The chosen site on this bacterial RES domain-containing protein posed a mixed chemical problem. It combined nonpolar side chains on helices, a strand with backbone groups available for hydrogen bonding, and charged residues that are costly to strip of water. A nanobody had to accommodate all of these with its loops.

The target sequence: MLVRVWRVVPAGHQAFDGEGTRPFGSRWVPKGLPAIYTSSTLSLAALEFFVHTDPDLLPAHLVAISADVPDDSIVREIALSGLPRTWRKIPAPAELQALGRSWIVAGKTMVLSVPSVVVPVERNYVLNPAHPEFHRIHTGEAQDFSFDPRMWKGKAGGANR

The starting nanobody: EVQLVESGGGLVEAGGSLRLSCVASGLPLSLLAPAWFRQVPGQEREFVSHISSDGSSTYYADSVKGRFTISRDNAKNAMYLQMNELKPDDTAVYYCAADIGTSYRLTDPSDVAFWGQGTQVTVSS

Predicted starting complex, target first:
Amino acid sequence: MLVRVWRVVPAGHQAFDGEGTRPFGSRWVPKGLPAIYTSSTLSLAALEFFVHTDPDLLPAHLVAISADVPDDSIVREIALSGLPRTWRKIPAPAELQALGRSWIVAGKTMVLSVPSVVVPVERNYVLNPAHPEFHRIHTGEAQDFSFDPRMWKGKAGGANR
Amino acid sequence: EVQLVESGGGLVEAGGSLRLSCVASGLPLSLLAPAWFRQVPGQEREFVSHISSDGSSTYYADSVKGRFTISRDNAKNAMYLQMNELKPDDTAVYYCAADIGTSYRLTDPSDVAFWGQGTQVTVSS
């Protein structure tokens, strides 16, 4: 089954190479390894970006980028029921990064489907850009993206026009 | 690092029983799609049995169906293969195998991410 995934990023950070997470790591992938985080819908991708963004530091230009995952054969799914009860903790339990490392090192698939911490009934898709067959994932053109200003009503002291 | 360690192999007379164990380390088995494979020298590894991450479904190669039972114990991070009514044709090295994924049925040896060292089962006539 073909899956379309989405990410929202600052326009200057459009590279589809996973280098943005390598220095720091992420919930599912330890530092030192590249990973690209995408979401099942553009709305989820926007929400994922939103929860990590200080409204005072919102980048002037955001873009939405789609990618097509060609079929299920390159995807492995982690079901919510298989996760430790602490999987949503901050910081994340070390097991999640151990899983991501093992998945990348084994190299059997390019895509790891995981629950979203923000909306657990929905899916995020972690991509391995270092996989030899990664070229099979095709990206669409970047599209301008902006949040509705009403999402930050309290930021402007409650003033709206 | 994921490691899988088999035990329980040995020599048994035809019609007898053995129980194989596989203990995982490095990751909880609940995050893996585990399976048993076996290999006769000079042949490719062949699928024997798989159990789902929650234990709710099992799958068996036709040659062992009704005689072998796969199970798991998440508290011990282990899975087991109960082998009853053993036949000389069951003689092989048995491997614990796993891939990443919780709803994935692991039946193709080329999809295996992690292999154990193997344990010999020999069934005498």
């Amino acid at each position: 089954m073909l899956v379309r995934v989405w990410r929202v990023v600052p326009a200057g950070h459009q590279a589809f190479d996973g280098e943005g997470t390598r220095p720091f790591g992420s919930r599912w992938v330890p530092k030192g390894l590249p990973a690209i985080y995408t979401s099942s819908t553009l709305s989820l991708a926007a929400l994922e970006f939103f929860v990590h963004t200080d409204p005072d530091l919102l980048p002037a230009h955001l873009v939405a980028i789609s990618a097509d995952v060609p079929d299920d054969s390159i995807v492995r799914e982690i079901a919510l029921s298989g996760l430790p009860r602490t999987w949503r903790k901050i910081p994340a339990p070390a097991e999640l990064q151990a899983l991501g490392r093992s998945w990348i090192v084994a190299g059997k698939t390019m895509v790891l489907s995981v629950p979203s911490v923000v909306v657990p009934v929905e899916r995020n898709y972690v991509l391995n850009p270092a996989h030899p067959e990664f070229h099979r994932i095709h990206t669409g053109e970047a599209q301008d993206f902006s949040f509705d200003p009403r999402m930050w009503k309290g930021k402007a002291g409650g003033a709206n026009r | 690092e994921v490691q899988l360690v088999e035990s329980g192999g040995g020599l048994v007379e035809a019609g007898g029983s053995l129980r194989l164990s596989c203990v995982a380390s490095g990751l909880p088995l609940s995050l893996l799609a585990p399976a048993w494979f076996r290999q006769v020298p000079g042949q490719e590894r062949e699928f024997v049995s798989h159990i789902s991450s929650d234990g709710s479904s099992t799958y068996y190669a036709d040659s062992v169906k009704g005689r072998f039972t796969i199970s798991r114990d998440n508290a011990k991070n282990a899975m087991y293969l109960q082998m009853n009514e053993l036949k000389p044709d069951d003689t092989a090295v048995y491997y614990c195998a796993a891939d990443i994924g919780t709803s994935y049925r692991l039946t193709d040896p080329s999809d295996v991410a992690f292999w154990g060292q193997g344990t010999q089962v020999t069934v005498s006539s």

All structures and binding outcomes here were computed, and none was measured. Numbering runs sequentially along each chain and follows no antibody scheme.

At the start, the nanobody's CDR1 residues Leu27, Pro28 and Leu31 lay against a patch around target Glu95 and Leu99. In CDR3, Asp99 formed a salt bridge with target Arg76, Ile100 met target Leu99 and Trp103, and Thr102 paired with the target strand at Glu77. Each mutant was made from the baseline, the best design up to that point, and compared with it.

## I100L

The I100L change weakened predicted binding. Leucine still rested on target Leu99 and Trp103, but nearby binder Thr102 lost its packing against target Ile78. The isomers differ in where they branch, so isoleucine's branch beside the backbone may have helped seat this stretch of CDR3.

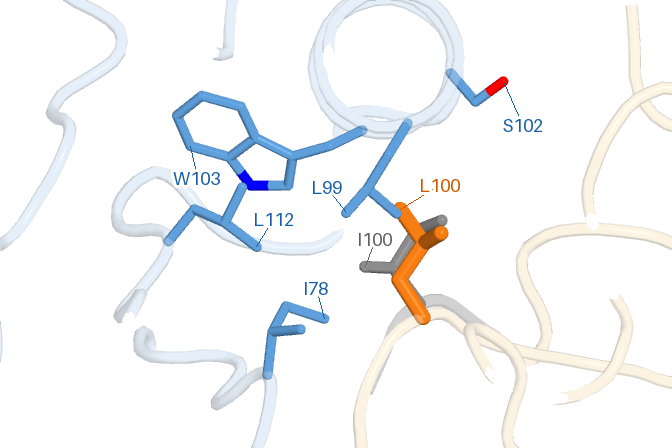
The I100L change, with the old side chain in gray, the new one in orange, and target residues including Leu99 and Trp103 in blue. Dashes in these pictures mark polar contacts in a single prediction; only those that persist from model to model count as bonds in the text.

## T102I and S110Y

With T102I and S110Y, predicted binding was weaker. Binder Thr102 had hydrogen-bonded to the backbone of target Glu77 and Ala79 and leaned on Ile78, whereas isoleucine only grazed Glu77. Binder Tyr104 also let go of target Arg76, while Tyr110 preserved serine's backbone hydrogen bond to target Lys108. The disrupted strand pairing seemed the likelier cause, although neither change was tested alone.

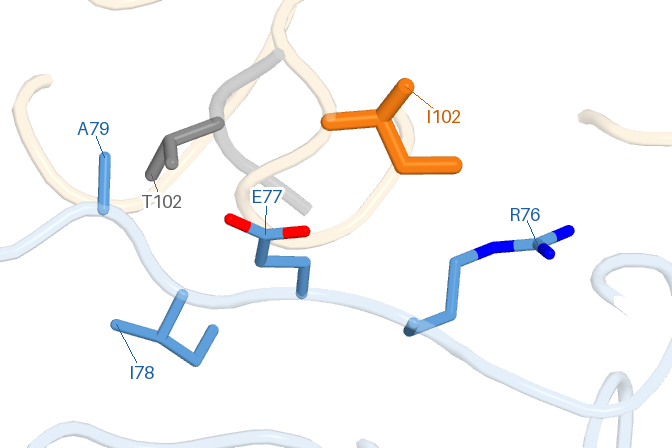
The T102I change beside target Arg76, Glu77, Ile78 and Ala79.

## L31F and S57T

Combining L31F with S57T gave stronger predicted binding, and this mutant became the baseline. Binder Phe31 retained leucine's contacts with target Leu83 and Leu99 and also reached Pro84 and Glu95, suggesting that a broad ring covered this patch more fully. Position 57, in CDR2, made no lasting target contact as either residue. That pointed toward the phenylalanine without isolating its effect.

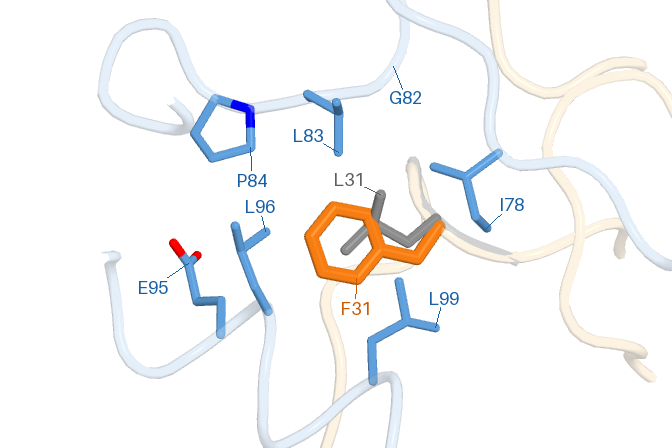
The L31F change among target Leu83, Pro84, Glu95 and Leu99.

## G26L and T102V

The mutant carrying G26L and T102V was predicted to bind more weakly. Binder position 26 remained peripheral, brushing target Ser102 instead of Ala98. Binder Val102 kept the backbone pairing with target Glu77, but lost the Ile78 contact and simply lay against Ala79, where threonine had made a hydrogen bond. Binder Ser30 settled against target Gly82, apparently without making up the difference.

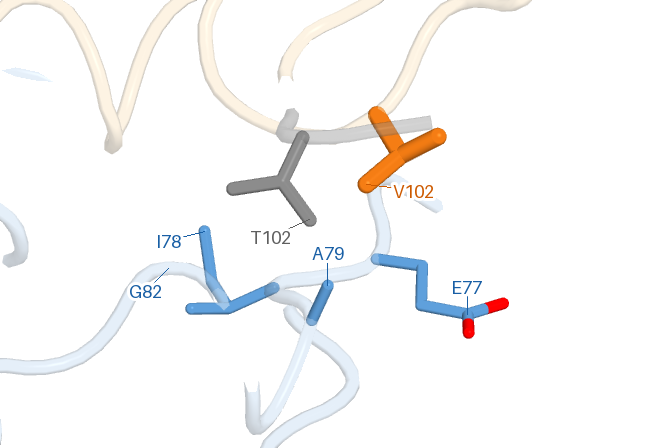
The T102V change near target Glu77, Ile78, Ala79 and Gly82.

## A113L

The A113L change made predicted binding much weaker. In CDR3, alanine had only skimmed target Ala106 and Lys108, and leucine now pressed against Ala106. Target Lys108 exchanged its hydrogen bond to the backbone of binder Ser110 for one to Asp111, and gained a salt bridge with binder Asp99. Meanwhile, binder Thr102 came off target Ile78. The extra bulk probably shifted the loop at a cost that outweighed the new contacts.

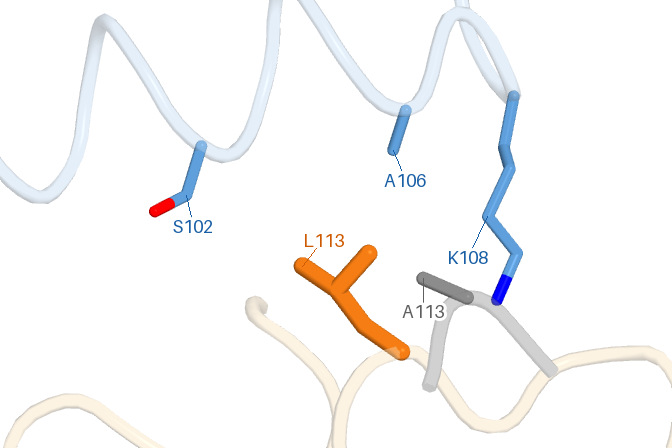
The A113L change facing target Ser102, Ala106 and Lys108.

## F31Y

After F31Y, predicted binding was weaker. Tyrosine maintained the ring's contacts with target Leu83, Pro84, Glu95 and Leu99 and added a hydrogen bond to Glu95, so the contacts alone did not explain the result. Partly removing the hydroxyl from water may have cost more than that bond returned.

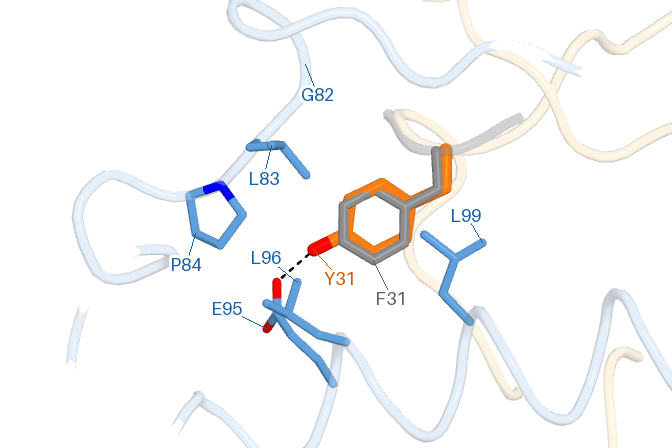
The F31Y change with target Leu83, Pro84, Glu95 and Leu99.

## I100S and F114L

Together, I100S and F114L greatly weakened predicted binding. In the baseline, binder Ile100 had covered target Leu99, Ser102 and Trp103, and binder Phe114 had rested on target Ala106. The mutant could not be placed reliably on the target. Losing nonpolar surface along this helix was a plausible reason, but each change's share remained unknown.

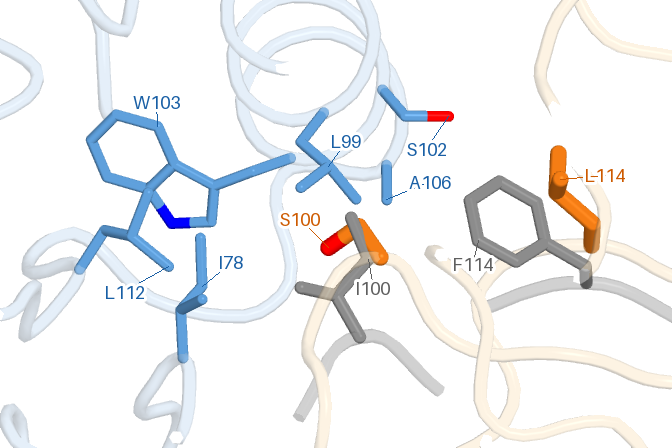
The I100S and F114L changes with target Leu99, Ser102, Trp103 and Ala106.

## P34G and D99E

The P34G and D99E pair strengthened predicted binding, and both changes entered the baseline. Binder Glu99 held the salt bridge to target Arg76 and, being a methylene longer than aspartate, also lay against target Lys108. Binder position 34 had no persistent target contact before or after, though replacing proline with glycine could have relaxed the base of CDR1. Either change, or both, may have contributed.

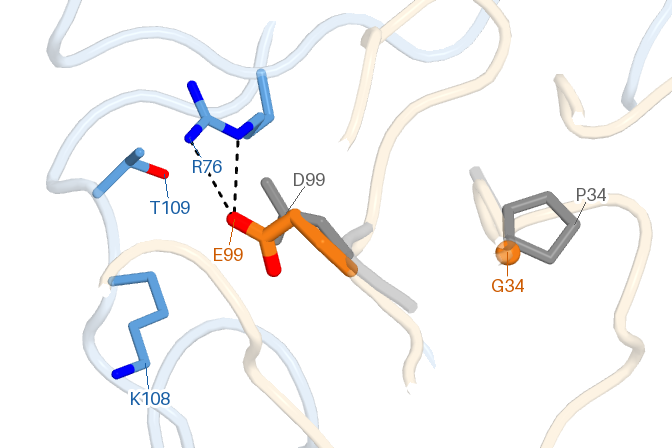
The D99E and P34G changes with target Arg76, Lys108 and Thr109.

## S30E and F31K

Introducing S30E and F31K left predicted binding far weaker, with no dependable model of the complex. Binder Ser30 had scarcely reached target Gly82, but Phe31 had sat against target Pro84, Glu95 and Leu99. A charged lysine probably suited that largely nonpolar surface poorly, although the new glutamate could also have interfered.

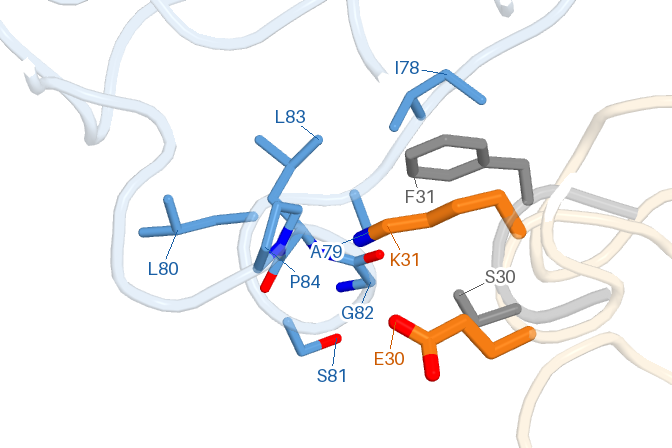
The F31K and S30E changes laid onto the earlier design's pose, near target Ile78, Gly82, Leu83 and Pro84.

## T102V

On its own, T102V produced much weaker predicted binding. The backbone pairing with target Glu77 survived, but the other hydrogen bonds to the Glu77 and Ala79 backbone disappeared, as did packing against target Ile78 and Ala79. Valine has nearly threonine's shape with a methyl in place of the hydroxyl, which implicated the hydroxyl as an anchor. The loss exceeded that seen alongside G26L, though the baseline also differed.

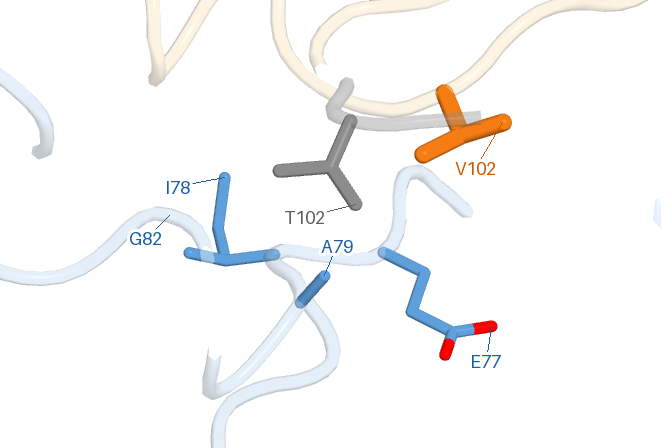
The T102V change alongside target Glu77, Ile78 and Ala79.

## F31R and Y104F

For F31R with Y104F, predicted binding was far weaker, and no bound arrangement could be trusted. Arginine put a charge where binder Phe31 had covered target Pro84 and Leu99. The other change removed the hydroxyl from binder Tyr104, a hydrogen-bonding partner of target Arg76. Either could have accounted for the loss.

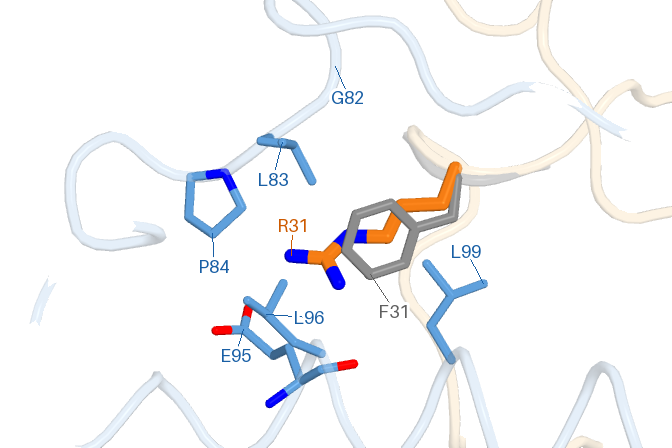
The F31R change superimposed on the earlier design's pose, among target Leu83, Pro84, Glu95 and Leu99.

## D111E

Lengthening a CDR3 acid through D111E weakened predicted binding. Both aspartate and glutamate made only glancing contact with target Arg76 and Lys108. The longer reach yielded no salt bridge, and the contacts offered no explanation for the decline.

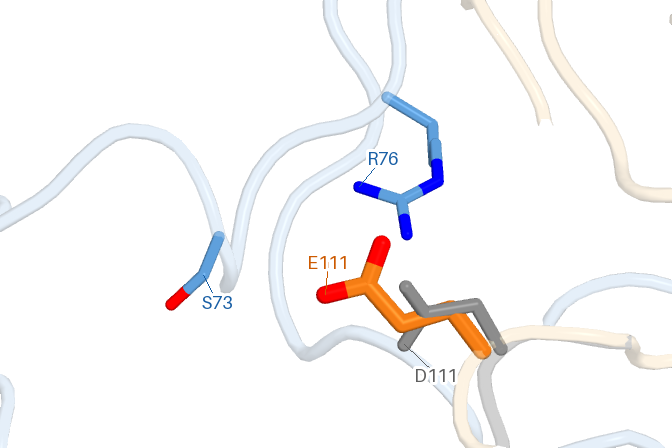
The D111E change near target Ser73 and Arg76.

## D111N

The D111N mutant showed stronger predicted binding and replaced the baseline. Asparagine stayed at the fringe of target Arg76 and Lys108, just as aspartate had, so direct contacts did not account for the gain. Since glutamate had fared worse, a neutral residue may have eased repulsion among the acidic residues of CDR3.

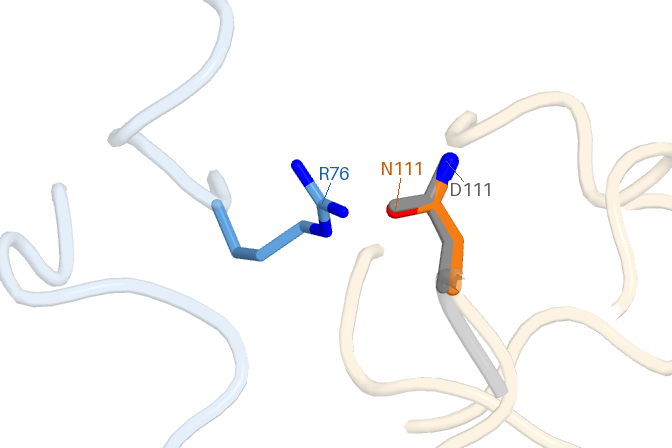
The D111N change near target Arg76.

## E99D and Y104F

Pairing E99D with Y104F made predicted binding much weaker. Binder Asp99 still formed the salt bridge with target Arg76 but no longer reached Lys108. Binder Phe104 remained against target Arg76 without tyrosine's hydrogen bond, and a new bond from the backbone of binder Ile100 to that arginine apparently did not compensate. Both glutamate's length and tyrosine's hydroxyl may have mattered, but this mutant could not separate them.

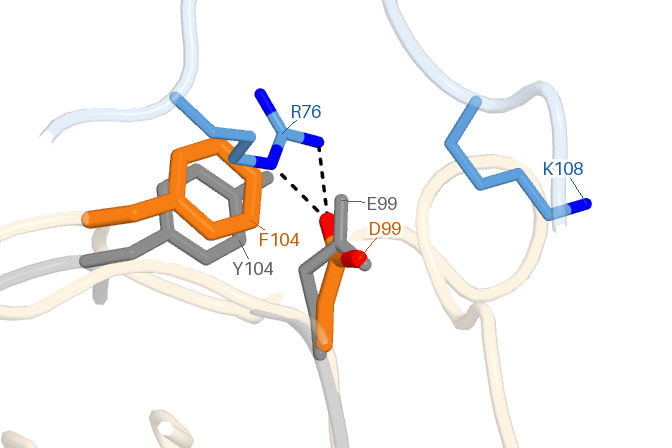
The E99D and Y104F changes with target Arg76 and Lys108.

## E99Y

With E99Y, predicted binding became far weaker, and the nanobody's placement was uncertain. Binder Glu99 had touched both target Arg76 and Lys108, pairing its charge with the arginine. A bulky neutral ring could not supply that salt bridge and may also have crowded the site.

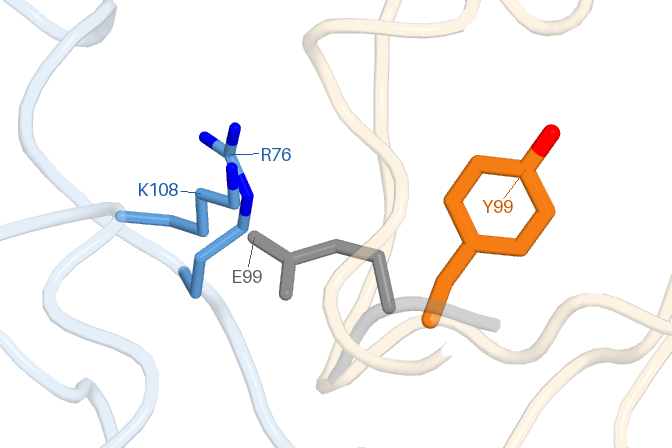
The E99Y change beside target Arg76 and Lys108.

## P28H and T102M

The P28H and T102M mutant was predicted to bind much more weakly. Binder His28 lost proline's contact with target Glu95. Binder Met102 still paired with the backbone of target Glu77 and touched Ala79, but gave up the Ala79 hydrogen bond and the Ile78 contact. Binder Ser30 gained a hydrogen bond to the backbone of target Gly82, seemingly too little to offset losses in both loops.

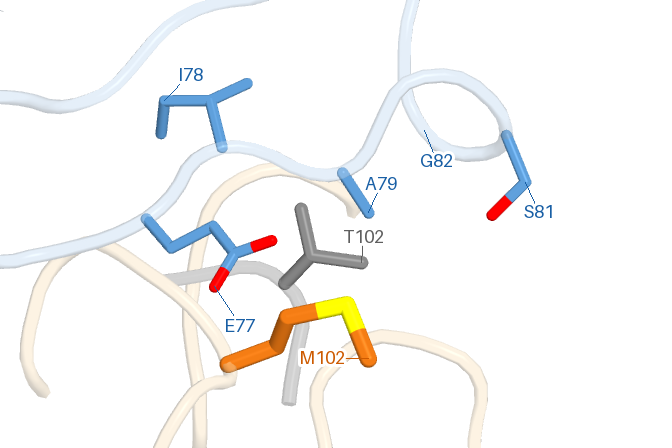
The T102M change next to target Glu77, Ile78 and Ala79.

## What this target wants from a binder

The best design carried L31F, P34G, S57T, D99E and D111N. Its interface was modelled with confidence, and its predicted binding was much stronger than that of the starting nanobody.

The final sequence: EVQLVESGGGLVEAGGSLRLSCVASGLPLSFLAGAWFRQVPGQEREFVSHISSDGSTTYYADSVKGRFTISRDNAKNAMYLQMNELKPDDTAVYYCAAEIGTSYRLTDPSNVAFWGQGTQVTVSS

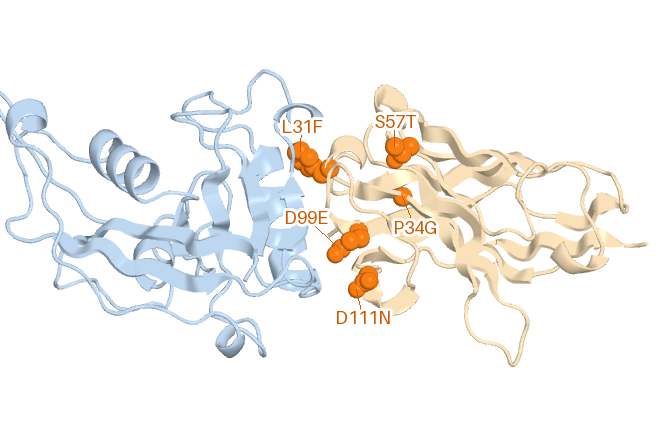
The whole final complex, with the target in pale blue, the binder in pale orange, and side chains that differ from the start as orange spheres.

The predictions favored nonpolar cover for the target's helical face. Binder Phe31 spanned target Leu83, Pro84, Glu95 and Leu99, and binder Ile100 sat on target Leu99 and Trp103. Binder Leu27, Pro28 and Phe114 completed this cover, though none was tested alone. On the polar side, the predictions favored binder Thr102, with its hydroxyl, against the target backbone at Glu77 and Ala79, and binder Glu99 and probably Tyr104 at target Arg76. The backbone of binder Ser110 and Val112 held target Lys108, and neutral asparagine was preferred between them.

The predictions argued against a hydroxyl, and probably a positive charge, at binder position 31. They also disfavored tyrosine at 99, leucine at 100, nonpolar replacements for threonine at 102, and added bulk at 113.